The target is a DUF429 domain-containing protein from Candidatus Altarchaeales: MKFVGIDLAGITKHSTGFCILTISDFKGDKFAETKILNTDKEIIEEIKKAKPEIIAIDAPLSKGNRKCDYDLKIYGALPLTLKSMEILAERGIKISGELRKENFNVVEVFATATAKILGFHNKSREVEQKELIKVIKGIDKRLLKKDEIDAIFCAITAYLYYFSKTTEVGDETGKVIVPKI

The starting binder is an antibody Fv: VH: EVQLVESGGGLVQPGGSLRLSCAASGFTFRIYGMNWVRQAPGKGLEWVGEITPVIDLLTTHYAESVKGRFTISRDDSKNSLYLQMNSLKTEDTAVYYCARLEYINSGGYLTSYIFDPWGQGTTVTVSS VL: DIVMTQTPLSLSVTPGQPASISCKSSQSLVDSDGNTQLNWVLQKPGQSPQRLIYEASNRFSGVPDRFSGSGSGTDFTLKISRVEAEDVGVYYCMQSLDPYTFGQGTKLEIK

The two are predicted to dock like this:
């Protein structure tokens, strides 16, 4: 089974973290492959190749003043009243819409919230990666970029969502999937 | 300091029930698998069961001798592990330890597991 | 279930002399990555168990170098080159392949 996590940037020239998390049929071992992508076309091509069960995007997938952004403020969520968040939301809505037309299952997630809830969060990305290698294979060969580590947390959230280990934050204005503990 | 403290042991009749607790401190409890191991008087160690962390889906596994009678649970918000014991038998008389599943890294990859630390144990006596 | 068999079950040793404990598993303990899932654990009198050796031969930090583990597949040995008074207790082999099984234990005493 495969799960995709995306740490989406606000503009297409900006780097986007992309993770494919593969769950082995045997013993449930977790393997992650990460990369940096730049365009929506690249993102969609990689997803079509991977054929994931769930796609998790760290970007707003709805517009407006959203309850979920206030409910997640304790994890550092920012409201859509910021222009940079508005641009990010427009890209997120476009990409998720295209993916849903292709019959992919897409959820909105928050990588920092997943990291904090699961106990992996650290200001040092190197420390976060060191903790992740305890439970995820394939990410021990180089120091990963911030966006790649965040994409791993997005993919973990997609995986937990598939297995009903998540809860929903927010309401009809926007819903963010977070780990349930 | 990393610490595990069991409680809830006592005297119980055959067929009775008992709930053990294990309080964890000094580490990020929610990322670790947790285990129960027991030791009958004058006997060796016997693994009872495990519960995995949420990232491994909170799956439980049990020794055949307790399957269907014992239930392991955890509450990550309270840093606590539990063992619900039902339909108790005299053979269940033991000191019950909780133990953290510690990860061993070699060459940047997880290569093995060990129990570390162990709690001090809590005594369960099943006697008519 | 993987059965772990230890011999001897009891061992009485003069201080300064060697000790050797055998552990046999009912099946290979080599996992799909080629790692041997065999551990040694010590329970000193009146104490909780404590770690000694992982992956058949690797000592944990703080374990004296007089302890050595060897073997592969199904046959394993723990050796103590020169037994000291502090080494008394019960030694267990433990498999961590599926999921966990202990040997019966070997009680080490000083003559």
């Amino acid at each position: 089974m495969k799960f995709v996590g995306i740490d989406l940037a606000g503009i297409t020239k900006h780097s986007t973290g992309f993770c494919i998390l593969t769950i082995s049929d045997f013993k449930g071992d977790k393997f992650a492959e990460t990369k940096i992508l730049n365009t929506d076309k690249e993102i969609i091509e990689e997803i079509k190749k991977a054929k994931p069960e769930i796609i998790a995007i760290d970007a707003p997938l709805s517009k407006g003043n959203r309850k979920c952004d206030y409910d997640l403020k304790i994890y550092g969520a920012l409201p859509l009243t910021l222009k940079s968040m508005e641009i990010l939301a427009e890209r997120g809505i476009k990409i998720s819409g295209e993916l849903r037309k292709e019959n992919f299952n897409v959820v909105e997630v928050f990588a920092t919230a997943t990291a904090k809830i699961l106990g992996f969060h650290n200001k040092s990305r190197e420390v976060e990666q060191k903790e992740l290698i305890k439970v995820i294979k394939g990410i021990d060969k180089r120091l990963l970029k911030k966006d790649e580590i965040d994409a791993i947390f997005c993919a973990i959230t997609a995986y937990l969502y598939y297995f009903s280990k998540t809860t929903e934050v927010g309401d009809e204005t926007g819903k963010v999937i977070v780990p349930k503990i | 300091e990393v610490q595990l403290v069991e409680s809830g042991g006592g005297l119980v009749q055959p067929g009775g029930s008992l709930r053990l607790s294990c309080a964890a401190s000094g580490f990020t409890f929610r990322i670790y698998g947790m285990n129960w191991v027991r030791q009958a008087p004058g006997k060796g160690l016997e693994w009872v069961g495990e519960i995995t962390p949420v990232i491994d889906l909170l799956t439980t596994h049990y020794a055949e001798s307790v399957k269907g009678r014992f239930t392991i649970s955890r509450d990550d918000s309270k840093n606590s592990l539990y063992l619900q014991m039902n339909s108790l038998k005299t053979e269940d008389t033991a000191v019950y330890y909780c133990a953290r599943l510690e990860y061993i890294n070699s060459g940047g990859y997880l290569t093995s597991y060990i129990f570390d630390p162990w709690g001090q144990g809590t005594t369960v006596t099943v006697s008519s | 279930d993987i059965v772990m068999t230890q011999t001897p079950l009891s061992l009485s040793v003069t201080p300064g002399q060697p000790a050797s404990i055998s552990c046999k598993s009912s099946q290979s303990l080599v996992d799909s990555d080629g790692n041997t899932q065999l551990n040694w654990v010590l329970q000193k009198p009146g104490q909780s168990p404590q770690r000694l050796i992982y992956e058949a031969s690797n000592r944990f930090s703080g374990v004296p170098d007089r302890f050595s583990g060897s073997g592969s597949g199904t046959d394993f040995t723990l050796k103590i080159s020169r037994v000291e008074a502090e080494d008394v207790g019960v030694y267990y082999c433990m498999q961590s392949l599926d999921p966990y099984t202990f040997g019966q234990g070997t009680k080490l005493e000083i003559k």

Binder residues carry HC or LC for the heavy or light chain, and unprefixed residues belong to the target. Numbering runs sequentially along each chain, without an antibody numbering scheme. Every structure and binding outcome here is computed, not measured.

The site is largely helical, with nonpolar patches among lysines. HC T28, HC R30 and HC I31 in CDR-H1 gather around G119. In CDR-H2, HC I55 lies against F120, V135 and I156, HC D56 forms a salt bridge with K30, and HC L57 meets Y159, F163 and K165. CDR-H3 sits near K134 and K137, and LC D33 pairs with K137.

Trial 1 changes the binder by HC I55→P + HC G108→Y. What follows for predicted binding is a large impairment. HC I55 supplies nonpolar contacts and a backbone hydrogen bond to Y159, while HC G108 only grazes I133 and D140. The variant cannot be placed reliably. Proline may distort CDR-H2, or tyrosine may crowd CDR-H3.

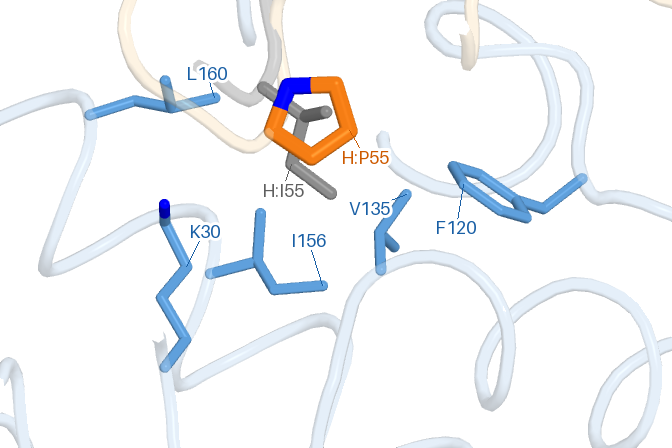
HC I55→P is shown near F120, V135 and I156, with the old side chain gray, the new one orange and target residues blue. Throughout, dashed lines are the polar contacts of just the one model drawn; the text goes by what most predictions agree on, which may be fewer bonds.

Bearing HC Y103→D in trial 2, the binder is predicted to bind less strongly. The tyrosine, in CDR-H3, only brushes K134, and the variant has no dependable pose. So light a contact does not explain the loss, but a nearby lysine evidently does not guarantee that an acid will help.

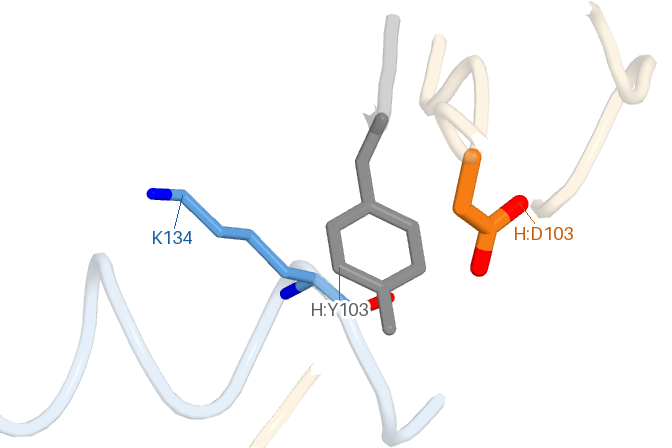
HC Y103→D is shown beside K134.

With HC L57→G in trial 3, the modeled binder appears to bind less tightly. Its placement is uncertain, but glycine has no side chain to offer Y159, F163 and K165. This lone replacement suggests that the leucine's cover of that patch matters, although a more flexible loop could also contribute.

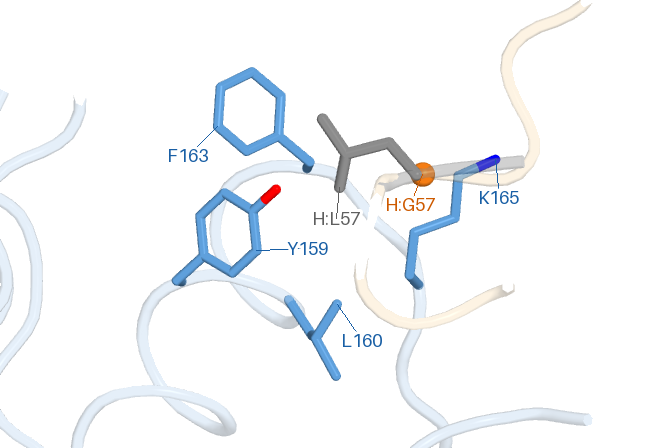
HC L57→G is overlaid on the earlier pose near Y159, F163 and K165.

Trial 4 brings HC I31→N + HC I55→Y + HC Y109→D, and the predicted result is impairment. Originally, both isoleucines touch F120, and HC Y109 rests against K137. No trustworthy pose emerges. Added polarity or bulk around F120 is a plausible cost, but the replacements cannot be judged separately.

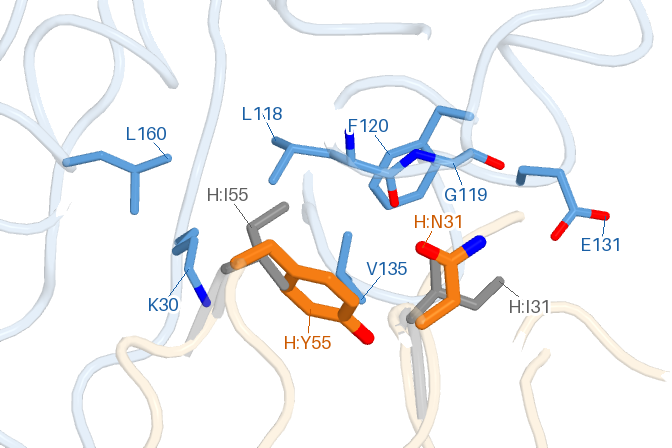
HC I55→Y + HC I31→N is overlaid on the earlier pose around G119, F120 and V135.

Carrying HC L57→Y + HC G108→M + HC Y109→F in trial 5, the binder is expected to bind far less strongly. The new contacts are unresolved. Tyrosine may be too large for the leucine's place beside Y159 and F163, though the CDR-H3 replacements near I133 and K137 could equally be responsible.

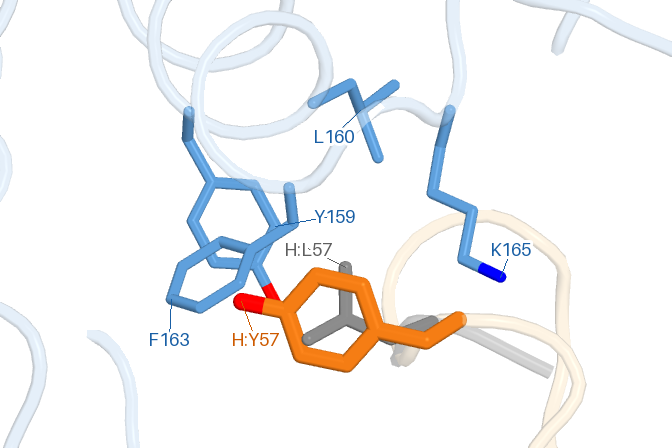
HC L57→Y is shown with Y159, L160, F163 and K165.

With HC L57→Q + HC N105→E + HC Y109→Q in trial 6, predicted binding is weaker. Polar glutamines replace side chains that lean on the F163 patch and K137, and an acid arrives near K134. Lost nonpolar contact is a reasonable guess, with no reliable pose to confirm it. The start remains the working design.

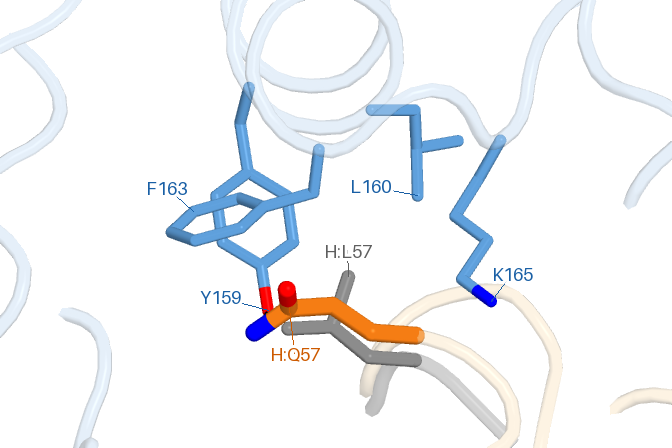
HC L57→Q is shown with Y159, F163 and K165.

Trial 7 changes the binder by HC V54→L, and a large predicted enhancement follows. Valine at this CDR-H2 position contacts L118. Leucine keeps that contact and also reaches K165, probably because its extra length lets it meet the lysine's hydrocarbon stem. Elsewhere, HC Y109 gains a hydrogen bond to K141. This variant becomes the working design.

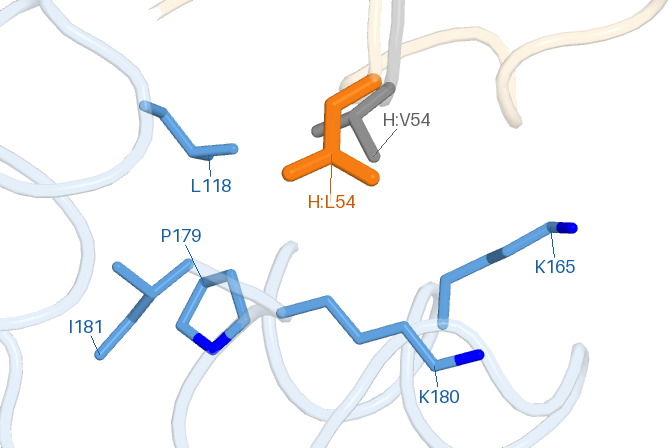
HC V54→L is shown with L118, K165 and P179.

Bearing HC T28→Q + HC L57→D in trial 8, the binder is predicted to bind far less strongly than the working design. HC T28 normally sits against G119, and HC L57 against the aromatic patch. The variant finds no convincing placement. Burying a charge beside those rings would probably be costly, even with K165 close by.

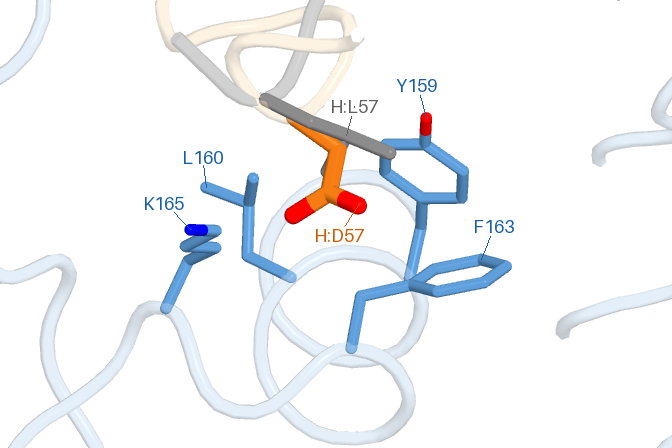
HC L57→D is shown near Y159, F163 and K165.

With HC Y103→R + LC S96→K in trial 9, the modeled binder appears to bind more tightly. The tyrosine rests on K134, whereas arginine extends along both K134 and V135. LC position 96, in CDR-L3, makes no lasting target contact before or after. HC I55 gains a backbone hydrogen bond to K30, and LC L97 loses one to K27. Neither replacement can take sole credit, and both enter the working design.

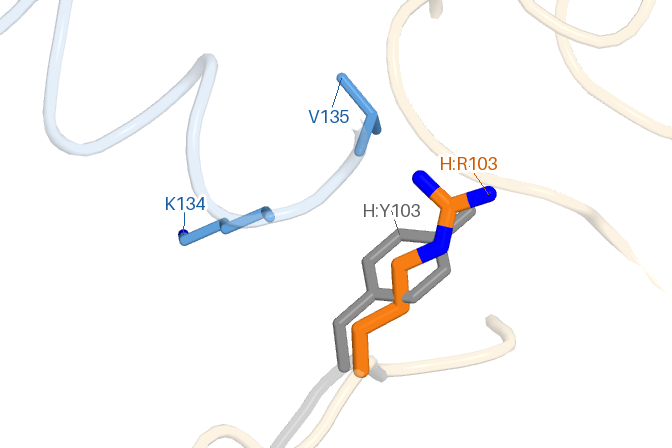
HC Y103→R is shown with K134 and V135.

Trial 10 introduces HC T28→A + HC L57→D, and computed binding is greatly impaired. The contacts at stake are again G119 and the aromatic patch, and the new pose is uncertain. The aspartate shared with trial 8 is the natural suspect, although both trials also remove HC T28.

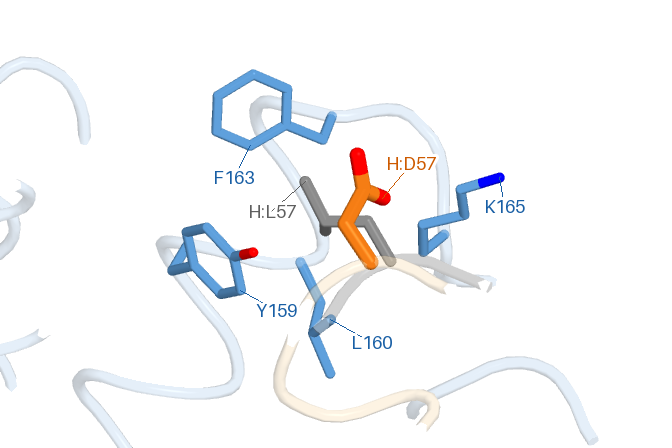
HC L57→D is shown among Y159, L160, F163 and K165.

Bearing HC E102→D + HC N105→I in trial 11, the binder is predicted to bind with about the same strength. Neither acid at HC position 102 holds a steady target contact. Isoleucine settles against K134, where asparagine only skims I133 and K134, but the closer contact brings no clear gain. The pair is set aside.

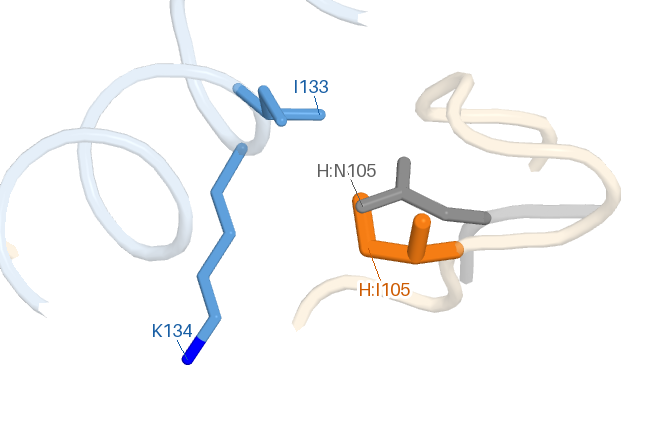
HC N105→I is shown with I133 and K134.

With HC R30→F in trial 12, the modeled binder appears to bind much less tightly. Phenylalanine still lies against L118 and G119, but it cannot donate arginine's hydrogen bond to the I117 backbone. HC I55 also loses F120, HC R103 loses V135, and LC D33 switches its salt bridge from K137 to K27. These scattered changes suggest that the arginine helps position the whole binder.

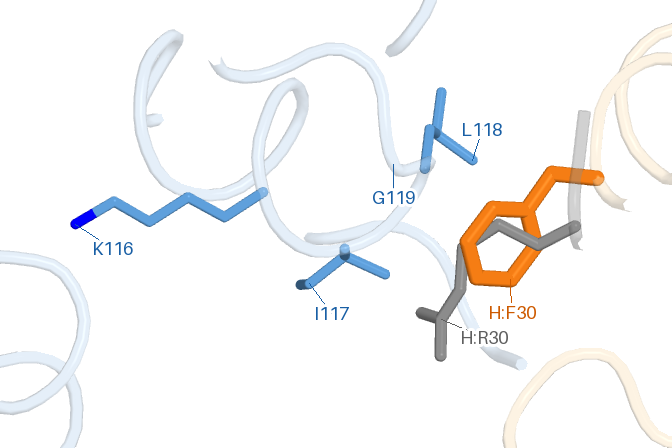
HC R30→F is shown beside I117, L118 and G119.

Trial 13 makes the single replacement HC N105→I, with essentially no net effect on predicted binding. As in trial 11, a glancing contact with K134 becomes a firmer one. That seems insufficient in this setting, and the working design stands.

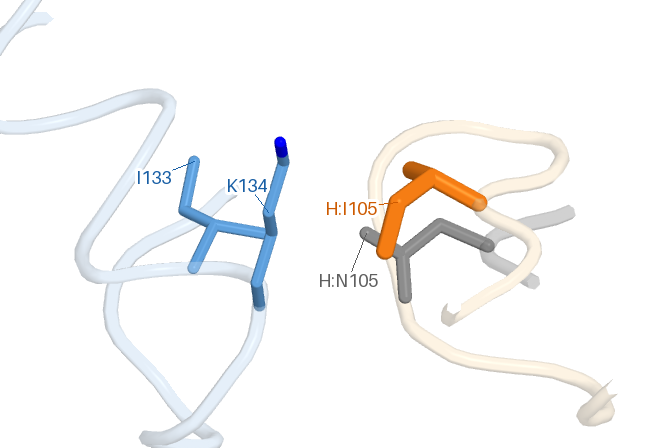
HC N105→I is shown next to I133 and K134.

Carrying HC R30→E + HC L57→Y + HC G108→L in trial 14, the binder is expected to bind far less strongly. The replacements remove the hydrogen-bond donor to I117, enlarge the side chain facing F163, and add bulk near I133 and D140. Any could hurt, and no dependable pose is available to distinguish them.

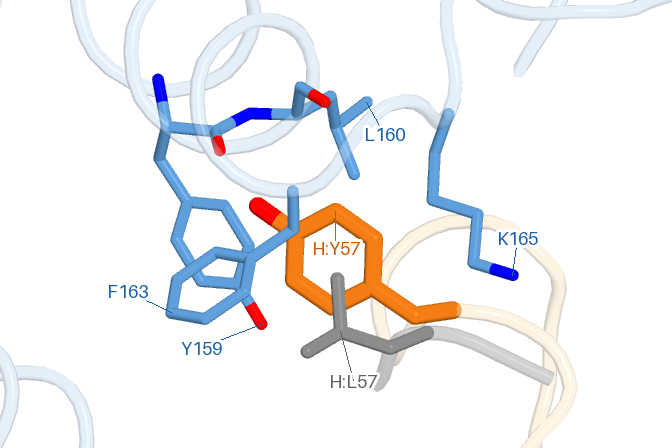
HC L57→Y is overlaid on the earlier pose near Y159, F163 and K165.

With HC D56→V + HC Y109→K in trial 15, predicted binding is much weaker. Valine gives up the K30 salt bridge and only grazes K30 and Y159. Lysine hardly reaches D140, against which the tyrosine rests in the working design. HC I55 also loses its backbone hydrogen bond to Y159. A new salt bridge from HC E102 to K134 apparently fails to compensate.

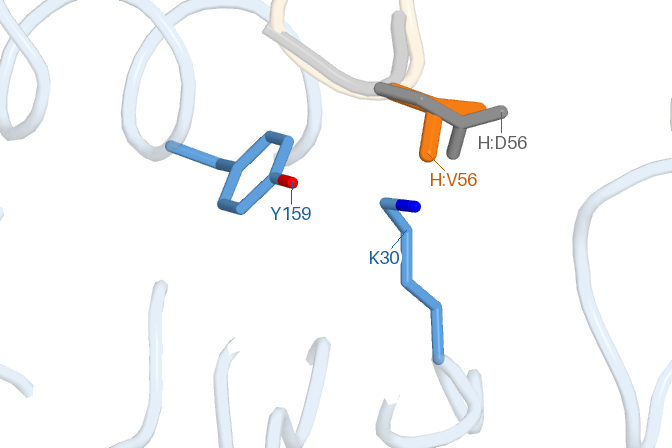
HC D56→V is shown with K30 and Y159.

Trial 16 changes the binder by HC N105→P + HC Y109→R, leaving computed binding about the same. Proline sits more closely against I133 than asparagine does, while arginine trades the tyrosine's D140 contact for faint ones with F31 and K137. A gain and a loss may cancel, or neither may matter much. The pair is not kept.

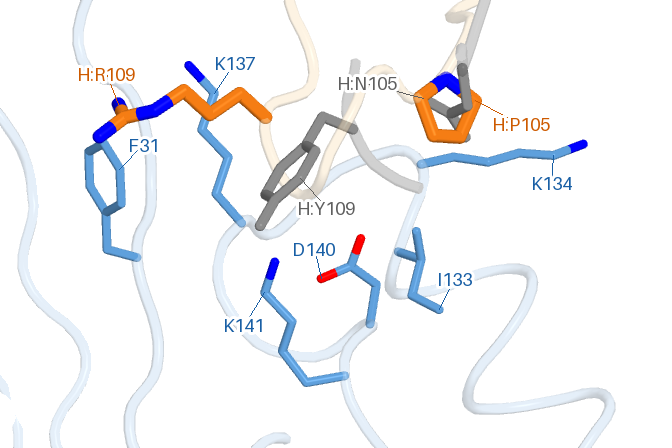
HC Y109→R + HC N105→P is shown with F31, I133, K137 and D140.

Bearing HC E102→D + HC R103→Y + HC N105→I in trial 17, the binder is predicted to bind far more strongly. Tyrosine touches K134 and V135 as arginine does, isoleucine closes onto K134, and HC D102 has no steady target contact. Trial 11 differs only in retaining arginine, so the return to tyrosine makes the difference in this background. Its ring may fit better beside the isoleucine, or removing a positive charge near K134 may help. Whether it needs the other two replacements is untested. All three enter the working design.

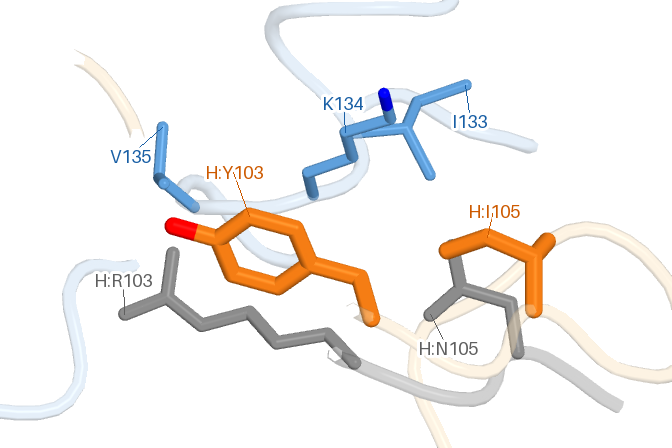
HC R103→Y + HC N105→I is shown with I133, K134 and V135.

The best design overall comes from trial 17 and is predicted to bind far better than the start. It carries HC V54→L + HC E102→D + HC N105→I + LC S96→K: VH: EVQLVESGGGLVQPGGSLRLSCAASGFTFRIYGMNWVRQAPGKGLEWVGEITPLIDLLTTHYAESVKGRFTISRDDSKNSLYLQMNSLKTEDTAVYYCARLDYIISGGYLTSYIFDPWGQGTTVTVSS VL: DIVMTQTPLSLSVTPGQPASISCKSSQSLVDSDGNTQLNWVLQKPGQSPQRLIYEASNRFSGVPDRFSGSGSGTDFTLKISRVEAEDVGVYYCMQKLDPYTFGQGTKLEIK

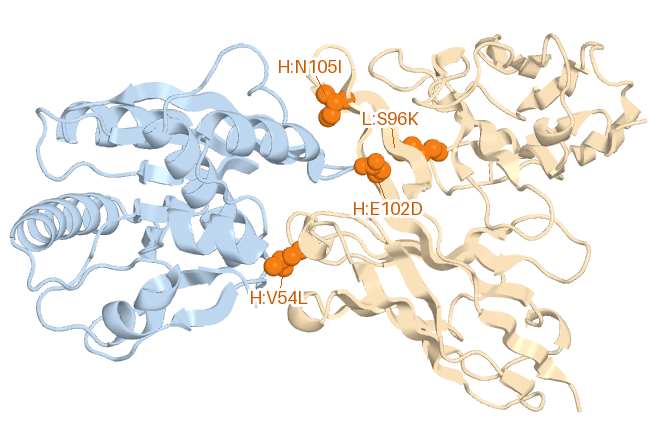
The final complex shows the target in pale blue and the binder in pale orange, with side chains that differ from the start as orange spheres.

The predictions favor a binder with aliphatic side chains in CDR-H2: HC L54 reaching L118 and K165, HC I55 against F120, V135 and I156, and HC L57 covering Y159 and F163. Polar contacts surround this core. HC R30 donates a hydrogen bond to the I117 backbone, HC Y32 hydrogen-bonds to K134, and the acids HC D56 and LC D33 pair with K30 and K137. In CDR-H3, the favored arrangement lays aromatic HC Y103 against K134 and V135, with nonpolar HC I105 alongside, although HC position 105 tolerates several side chains.

The predictions argue most directly against phenylalanine at HC position 30, glycine at HC position 57 and aspartate at HC position 103. With less certainty, because the evidence comes from combined replacements, they also disfavor polar or aromatic substitutes for HC L57, proline or tyrosine for HC I55, bulk at HC G108, and loss of the acid at HC D56.